Designing an antibody Fv against ribonuclease H

The target is ribonuclease H, whose residues carry no prefix: MKKIYDIFVDGSSLGNPGAAGGGFIIKNTQGEVLIEKSIPFGIKTNNEAEYMALIEALQYAQNNGIRRIRIFTDSELMYRQLGGKYKVKAPNLKLLYNYTLTLLKRFEKWDIIHIHRNLNKDADRLAKQAAMEVKK

The starting Fv, with heavy (H:) and light (L:) chains each numbered sequentially, is: VH: EVQLVQSGAEVKKPGESLKISCKGSGYSFTGPFIGWVRQMPGKGLEWMGIIFMTYSITRYSPSFQGQVTISADKSISTAYLQWSSLKASDTAMYYCARSDEWFPELEFWGQGTLVTVSS VL: DIQMTQSPSSLSASVGDRVTITCRASQSIIHKLNWYQQKPGKAPKLLIYADDKLQSGVPSRFSGSGSGTDFTLTISSLQPEDFATYYCQQRGIIPYTFGQGTKVEVK

Predicted complex (target, then binder):
Amino acid sequence: MKKIYDIFVDGSSLGNPGAAGGGFIIKNTQGEVLIEKSIPFGIKTNNEAEYMALIEALQYAQNNGIRRIRIFTDSELMYRQLGGKYKVKAPNLKLLYNYTLTLLKRFEKWDIIHIHRNLNKDADRLAKQAAMEVKK
Amino acid sequence: EVQLVQSGAEVKKPGESLKISCKGSGYSFTGPFIGWVRQMPGKGLEWMGIIFMTYSITRYSPSFQGQVTISADKSISTAYLQWSSLKASDTAMYYCARSDEWFPELEFWGQGTLVTVSS
Amino acid sequence: DIQMTQSPSSLSASVGDRVTITCRASQSIIHKLNWYQQKPGKAPKLLIYADDKLQSGVPSRFSGSGSGTDFTLTISSLQPEDFATYYCQQRGIIPYTFGQGTKVEVK
Repeated sequence: MKKIYDIFVDGSSLGNPGAAGGGFIIKNTQGEVLIEKSIPFGIKTNNEAEYMALIEALQYAQNNGIRRIRIFTDSELMYRQLGGKYKVKAPNLKLLYNYTLTLLKRFEKWDIIHIHRNLNKDADRLAKQAAMEVKK
Repeated sequence: EVQLVQSGAEVKKPGESLKISCKGSGYSFTGPFIGWVRQMPGKGLEWMGIIFMTYSITRYSPSFQGQVTISADKSISTAYLQWSSLKASDTAMYYCARSDEWFPELEFWGQGTLVTVSS
Repeated sequence: DIQMTQSPSSLSASVGDRVTITCRASQSIIHKLNWYQQKPGKAPKLLIYADDKLQSGVPSRFSGSGSGTDFTLTISSLQPEDFATYYCQQRGIIPYTFGQGTKVEVK
């Protein structure tokens, strides 16, 4: 039986654009945390930070031999864009979107799930920590 | 073998509450997702919502948001569908379904619970 | 919400016929289209997932094809046990909507 991993991601910007960061948490199917990452992104929009956080998580997963994933996000826009091919208008966001799709194709199986923000607090904390470090 | 056993048929009056159950056996129930599907008499399938058992996260179809409550008790491998105040239009067959490992394929289905709401 | 429209709503067929059922989504779907079979008085049964992948235990006469907004379930040679109602479902975006169903009846 092939292992499945759950990835919780969040991006945060202190302004739109503003000091931005991302957070991701990878868990096994029992809910045990395997890794947490907090990554500063410089000055970015909220939506850019959301995609960049996911990109960081996907690269980490790929580099660690993770082949089957479920992605949990509180970003409605990213969820609709990746899940239903909702139109991506902003040029910078379109580049991140296309790169994300390229990374996702490398996984044997992937899925994305939209969750309410109050259910993604740990990833939010990591993203906000990274954004605050950028502000310094 | 994975099995989902639903609680028995219910005959209710409008305004009454109801909680029906879906119990899993033959496989660990703590990892998979449980979805709920309604089928009104002579009609098609309607996706109602899902619970992610590991995280106790629920998501609903907009048509059912605020109309029902989906919940679970992982310790007894059981998911629930609950109404606080039934309507005649809630008369239907209700199925639970889950996936073995992957979300949210409705791979394994319960036998259904017929709910009849009439004056 | 993504609406799923099936065609036809019903059809009559004989054993041995090739049967084709279509499903059109109001928005593009990426590898998240499922097909189910339901017989009267029974729970639905998953046939096809991820557009074209055959569920374990499902006969190879069933196949799924299509991408984007247009998807097809094909039964290459209809058997007596295949008279049933068939539903498509998208699961890319909640709500994971079903099509209205296609009833396959004996001619």

Every structure and every effect on binding described here comes from computation, not experiment.

Problem 1. Does H:T54A, in CDR-H2, make the antibody bind better?

Solution. No, it is predicted to bind worse. H:T54 hydrogen-bonds to the backbone of T29, in a target loop, and alanine has no hydroxyl to offer. The variant cannot be placed reliably on the target, so blaming the missing bond is only an inference.

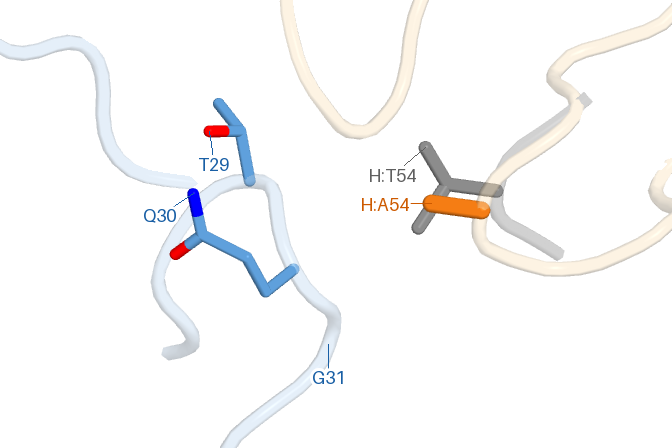
H:T54A near T29, Q30 and G31, with the old side chain gray, the new one orange and target residues blue. These views use one predicted model apiece and draw its polar contacts as dashes; the text goes by what most predictions agree on, which may be fewer bonds.

Problem 2. Is H:W102Q in CDR-H3, together with L:R91K in CDR-L3, harmful or helpful?

Solution. Harmful, by prediction. H:W102 rests against I4, R68 and K109, while L:R91 forms a salt bridge with D111 despite the like charge of K109 nearby. Glutamine gives up the broad ring, and lysine keeps the charge but loses arginine's forked tip. No dependable binding geometry emerges, and either mutation could be responsible.

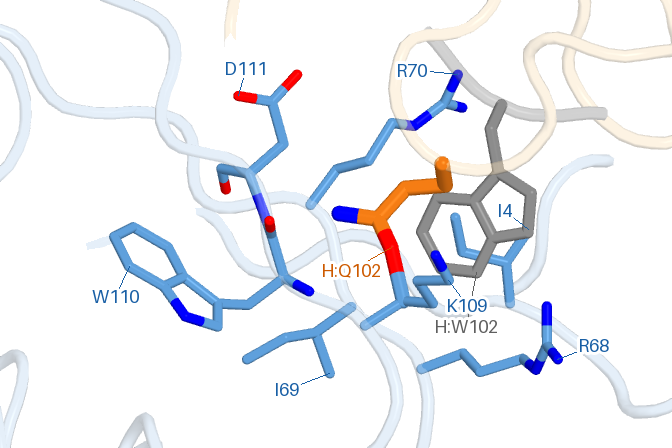
H:W102Q with target residues including I4, R68 and K109.

Problem 3. Is the variant with H:W102E and H:P104M, both in CDR-H3, predicted to bind more strongly?

Solution. Yes, much more strongly. H:P104 only grazes D111, whereas the long, flexible methionine lies against R70, K109, W110 and D111 on the target's strands. H:E102 trades the tryptophan's packing for a backbone hydrogen bond to R68, and its charge plausibly suits this basic patch. H:E101 loses its salt bridge with R68, but H:F52 gains contact with R70, and H:T54 packs against T29. The credit cannot be divided here, and both mutations enter the best design so far.

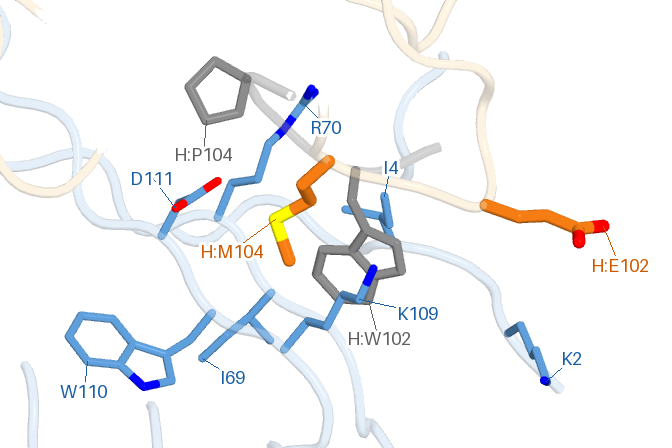
H:W102E and H:P104M near I4, R70, K109, W110 and D111, with the old binder laid onto the new pose.

Problem 4. Is H:Y55V in CDR-H2, with L:Y49L in the framework, an upgrade over the best design so far?

Solution. No, it is a predicted downgrade. H:Y55 hydrogen-bonds to D6 and spreads its ring over D6, F8, K27 and F72. Valine reaches only D6 and F8 and has no hydroxyl. Nearby, H:T54 shifts its hydrogen bond from T29 to R70, and H:I57 leaves L119. L:Y49 merely brushes K109, and leucine makes no lasting contact, so the heavy-chain mutation is the likelier cause.

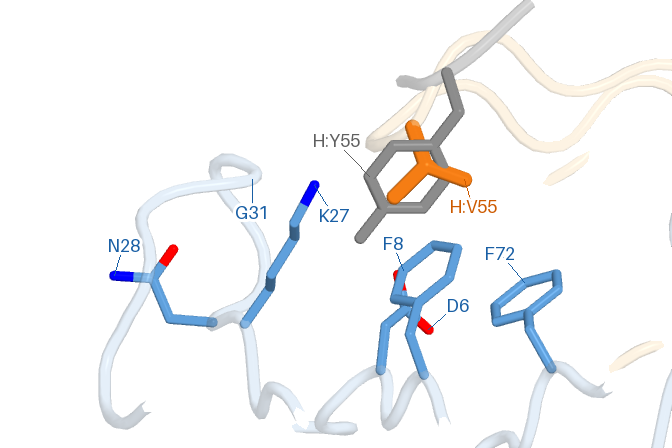
H:Y55V with target residues including D6, F8, K27 and F72.

Problem 5. With H:F52I and H:Y55K in CDR-H2, does the antibody bind more tightly or more loosely?

Solution. Far more loosely, the prediction says. H:F52 covers R70, F72 and I113, beside the patch held by H:Y55. The mutations remove both rings from this partly hydrophobic surface and introduce a positive charge that could pair with D6 but might be repelled by K27. The complex is too uncertain to show which change matters.

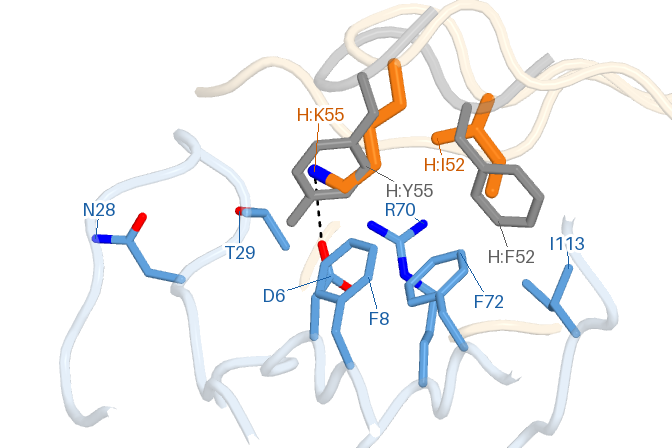
H:Y55K and H:F52I with target residues including D6, F8, R70, F72 and I113.

Problem 6. Does H:F103S in CDR-H3, with L:Y96W in CDR-L3, improve binding?

Solution. Yes, predicted binding goes up. H:F103 leans on K109, and serine replaces that contact with a hydrogen bond from its own backbone. L:Y96 has no persistent partner, but the larger tryptophan reaches I113. Covering that hydrophobic side chain may help, though the mutations are not tested separately. Both are carried forward.

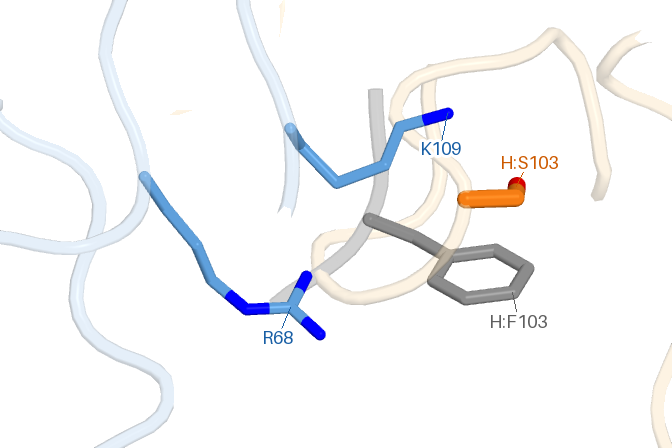
H:F103S near R68 and K109.

Problem 7. Is H:R59K in CDR-H2, combined with L:I93W in CDR-L3, helpful or harmful?

Solution. Harmful, according to the calculation. Lysine keeps the hydrogen bond from H:R59 to the backbone of H114 but not the packing against it. L:I93 sits on Y79 and G83 in a target helix, while tryptophan touches Y79, R80 and K85. H:E102 and H:M104 pick up contacts, but H:I57 leaves F8, the H:S103 bond to K109 breaks, and L:W96 leaves I113. The bulky ring may shift the fit, although the lysine could also be the cause.

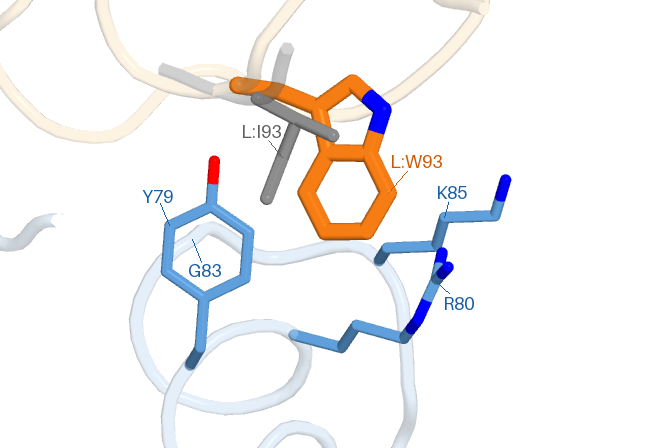
L:I93W near Y79, R80, G83 and K85.

Problem 8. Is the H:G31E variant, altered in CDR-H1, expected to bind more strongly?

Solution. No, it is expected to bind more weakly. Glutamate preserves the glycine's backbone hydrogen bond to R70 and adds contact with T29, but its charge finds no salt bridge. Meanwhile H:I57 loses F8 and F72. A side chain here may nudge CDR-H2 away from that aromatic patch, costing more than it adds.

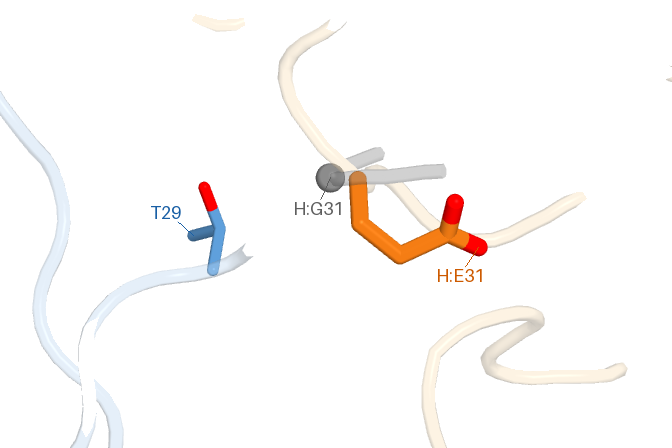
H:G31E beside T29.

Problem 9. Is L:G92I, in CDR-L3, an upgrade for binding?

Solution. Yes, it is a predicted upgrade. Glycine hardly meets Y79 and G83. Isoleucine packs against G83 and I112, apparently filling space between helix and strand, and its backbone hydrogen-bonds to Y79. Elsewhere, L:I30 forms a backbone hydrogen bond with G83, H:R59 adds a bond to the H114 side chain, and H:E102 exchanges its backbone bond to R68 for a salt bridge. H:S103 loses its bond to K109 and H:M104 leaves D111. This single mutation earns the net gain and joins the best design so far.

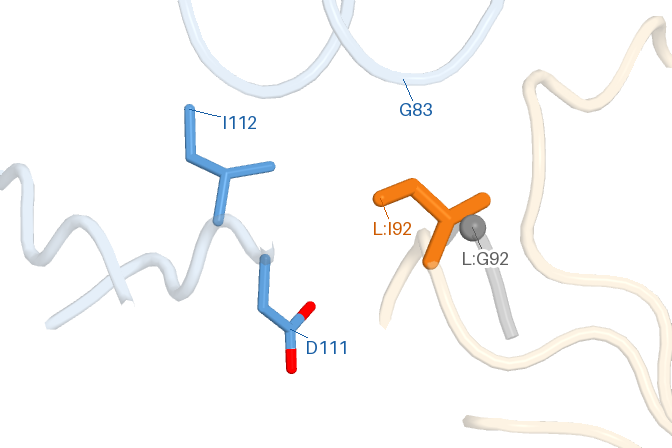
L:G92I near G83, D111 and I112.

Problem 10. Does H:E105D, in CDR-H3, tighten or loosen binding?

Solution. It loosens predicted binding greatly. Neither acid touches the target consistently, so direct contacts do not explain the result. H:M104 gains D111 and L:I92 gains W110, but H:T54 stops packing on T29, H:R59 loses its bond to the H114 side chain, and H:E101 loses a backbone bond to R68. The shorter side chain may alter how the loop is supported.

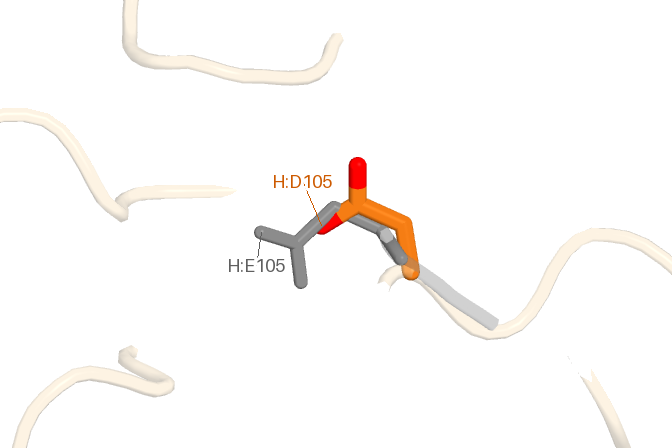
H:E105D, with no target residue close enough to be drawn.

Problem 11. Do H:F29W in CDR-H1 and H:Y55S in CDR-H2 make the antibody bind better?

Solution. No, predicted binding is far worse. H:F29 only skims T29, and tryptophan makes no stable contact. H:Y55, which by now also hydrogen-bonds to the backbone of N28, gives way to a serine that holds none of its partners. New contacts with R68 and D111 do not compensate. A hydroxyl on so short a side chain probably cannot reach, though H:F29W may share the blame.

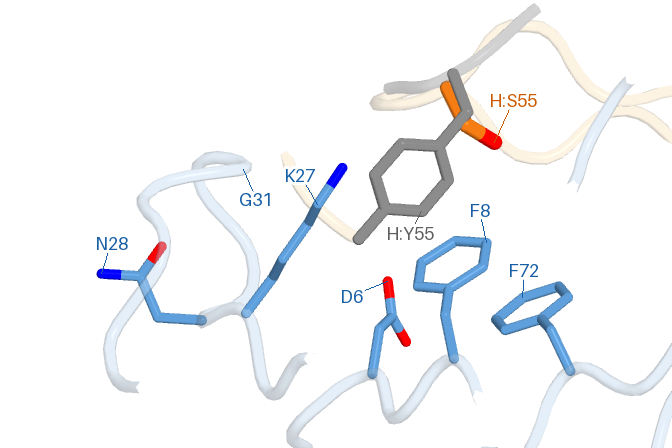
H:Y55S with target residues including D6, F8, K27, N28 and F72.

Problem 12. Is H:F33Y in CDR-H1, paired with H:Y55T in CDR-H2, harmful or helpful?

Solution. Very harmful, as computed. Either ring at H:33 makes only glancing contact with R70. Threonine at H:55 scarcely reaches D6 and F8, leaving the tyrosine's patch largely uncovered. H:T54 takes over hydrogen bonding to D6 but gives up its bond to T29 and its contact with Q30. This suggests that satisfying D6 cannot replace the ring, although the two mutations are not separated.

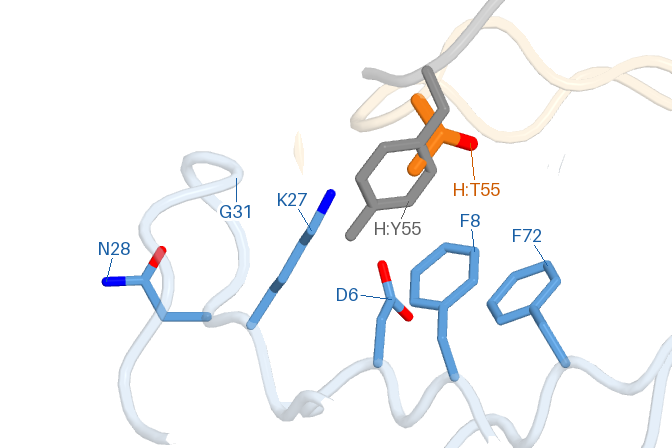
H:Y55T with target residues including D6, F8, K27, N28 and F72.

Problem 13. Is H:M104P, which restores the original CDR-H3 proline, predicted to strengthen binding?

Solution. No, binding is predicted to weaken. Methionine lies against I4, R70 and K109. Proline keeps I4 and K109 and touches D111, but misses R70. H:E101 and H:E102 make new contacts with K2, K3 and I4, while H:T54, H:I57 and H:R59 lose contacts with T29, F8 and H114. This lone reversal shows that methionine helps in the model, perhaps through its reach and flexibility.

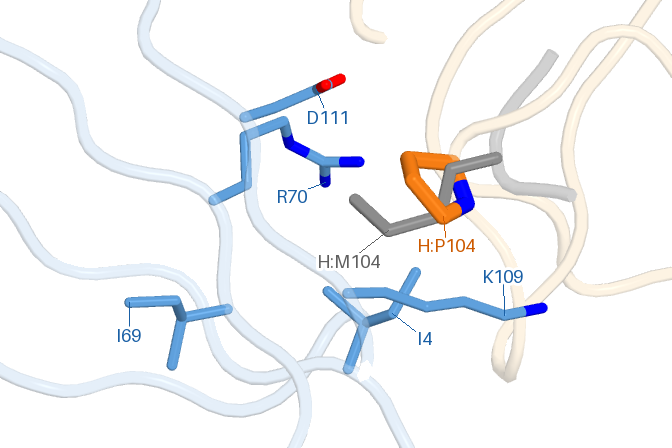
H:M104P with target residues including I4, R70, K109 and D111.

Problem 14. Is H:R59S in CDR-H2, with L:R91N in CDR-L3, an upgrade over the best design so far?

Solution. No, it is a large predicted downgrade. H:R59 hydrogen-bonds to both the backbone and side chain of H114, and L:R91 pairs with D111. The short, neutral replacements probably lack the reach, and asparagine cannot form a salt bridge. With no trustworthy model of this complex, their separate costs remain unknown.

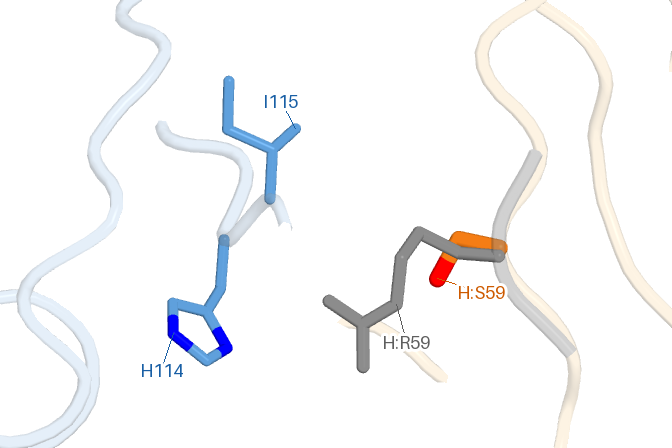
H:R59S near H114 and I115.

Problem 15. With H:Y55G in CDR-H2 and H:E102L in CDR-H3, is binding tighter or looser?

Solution. Much looser, by prediction. Glycine retains none of the tyrosine's contacts, and neighbouring H:T54 stops packing on T29 and Q30. Leucine touches K2 and bonds to R68 through its backbone, but forfeits the glutamate's salt bridge. Gains around W110 and D111 do not make up for these losses, and either mutation could contribute.

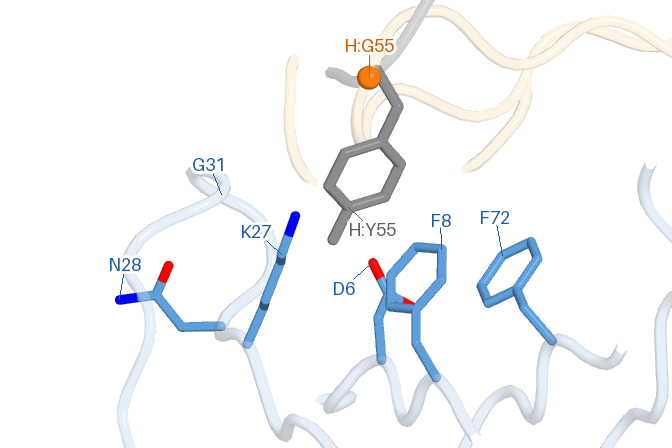
H:Y55G with target residues including D6, F8, K27, N28 and F72.

The best design overall comes from trial 9. It carries H:W102E, H:F103S, H:P104M, L:G92I and L:Y96W, has a confidently modelled interface, and is predicted to bind far better than the start.

Its sequence is: VH: EVQLVQSGAEVKKPGESLKISCKGSGYSFTGPFIGWVRQMPGKGLEWMGIIFMTYSITRYSPSFQGQVTISADKSISTAYLQWSSLKASDTAMYYCARSDEESMELEFWGQGTLVTVSS VL: DIQMTQSPSSLSASVGDRVTITCRASQSIIHKLNWYQQKPGKAPKLLIYADDKLQSGVPSRFSGSGSGTDFTLTISSLQPEDFATYYCQQRIIIPWTFGQGTKVEVK

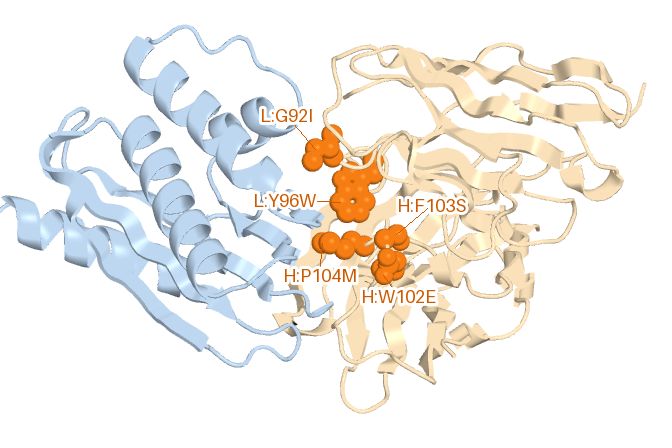
The whole final complex, with the target pale blue, the binder pale orange and side chains that differ from the start as orange spheres.

The predictions favor a binder that covers the target's strands and the adjoining helix. In CDR-H2, they favor tyrosine at H:55 over D6, F8, K27 and F72: every replacement fares worse, although each comes with a second mutation. Around it, they favor threonine at H:54 for the T29 backbone, and retain an aromatic H:F52 on R70, F72 and I113, a hydrophobic H:I57 on F8, I115 and L119, and a long hydrogen-bond donor, H:R59, at H114.

In CDR-H3, they favor a long, flexible, nonpolar side chain at H:104, against I4, R70 and K109, alongside an acid at H:102 for R68. In CDR-L3, they favor a hydrophobic side chain at L:92, against G83 and I112, with arginine at L:91 for D111 and tryptophan at L:96 on I113. Among these loop positions, single mutations support only H:104 and L:92.

The predictions argue against shrinking H:55, removing the H:54 hydroxyl, or putting glutamate at H:31 or proline at H:104, and less directly against replacing the arginines at H:59 and L:91. They also disfavor shortening H:E105, even though it makes no steady contact with the target.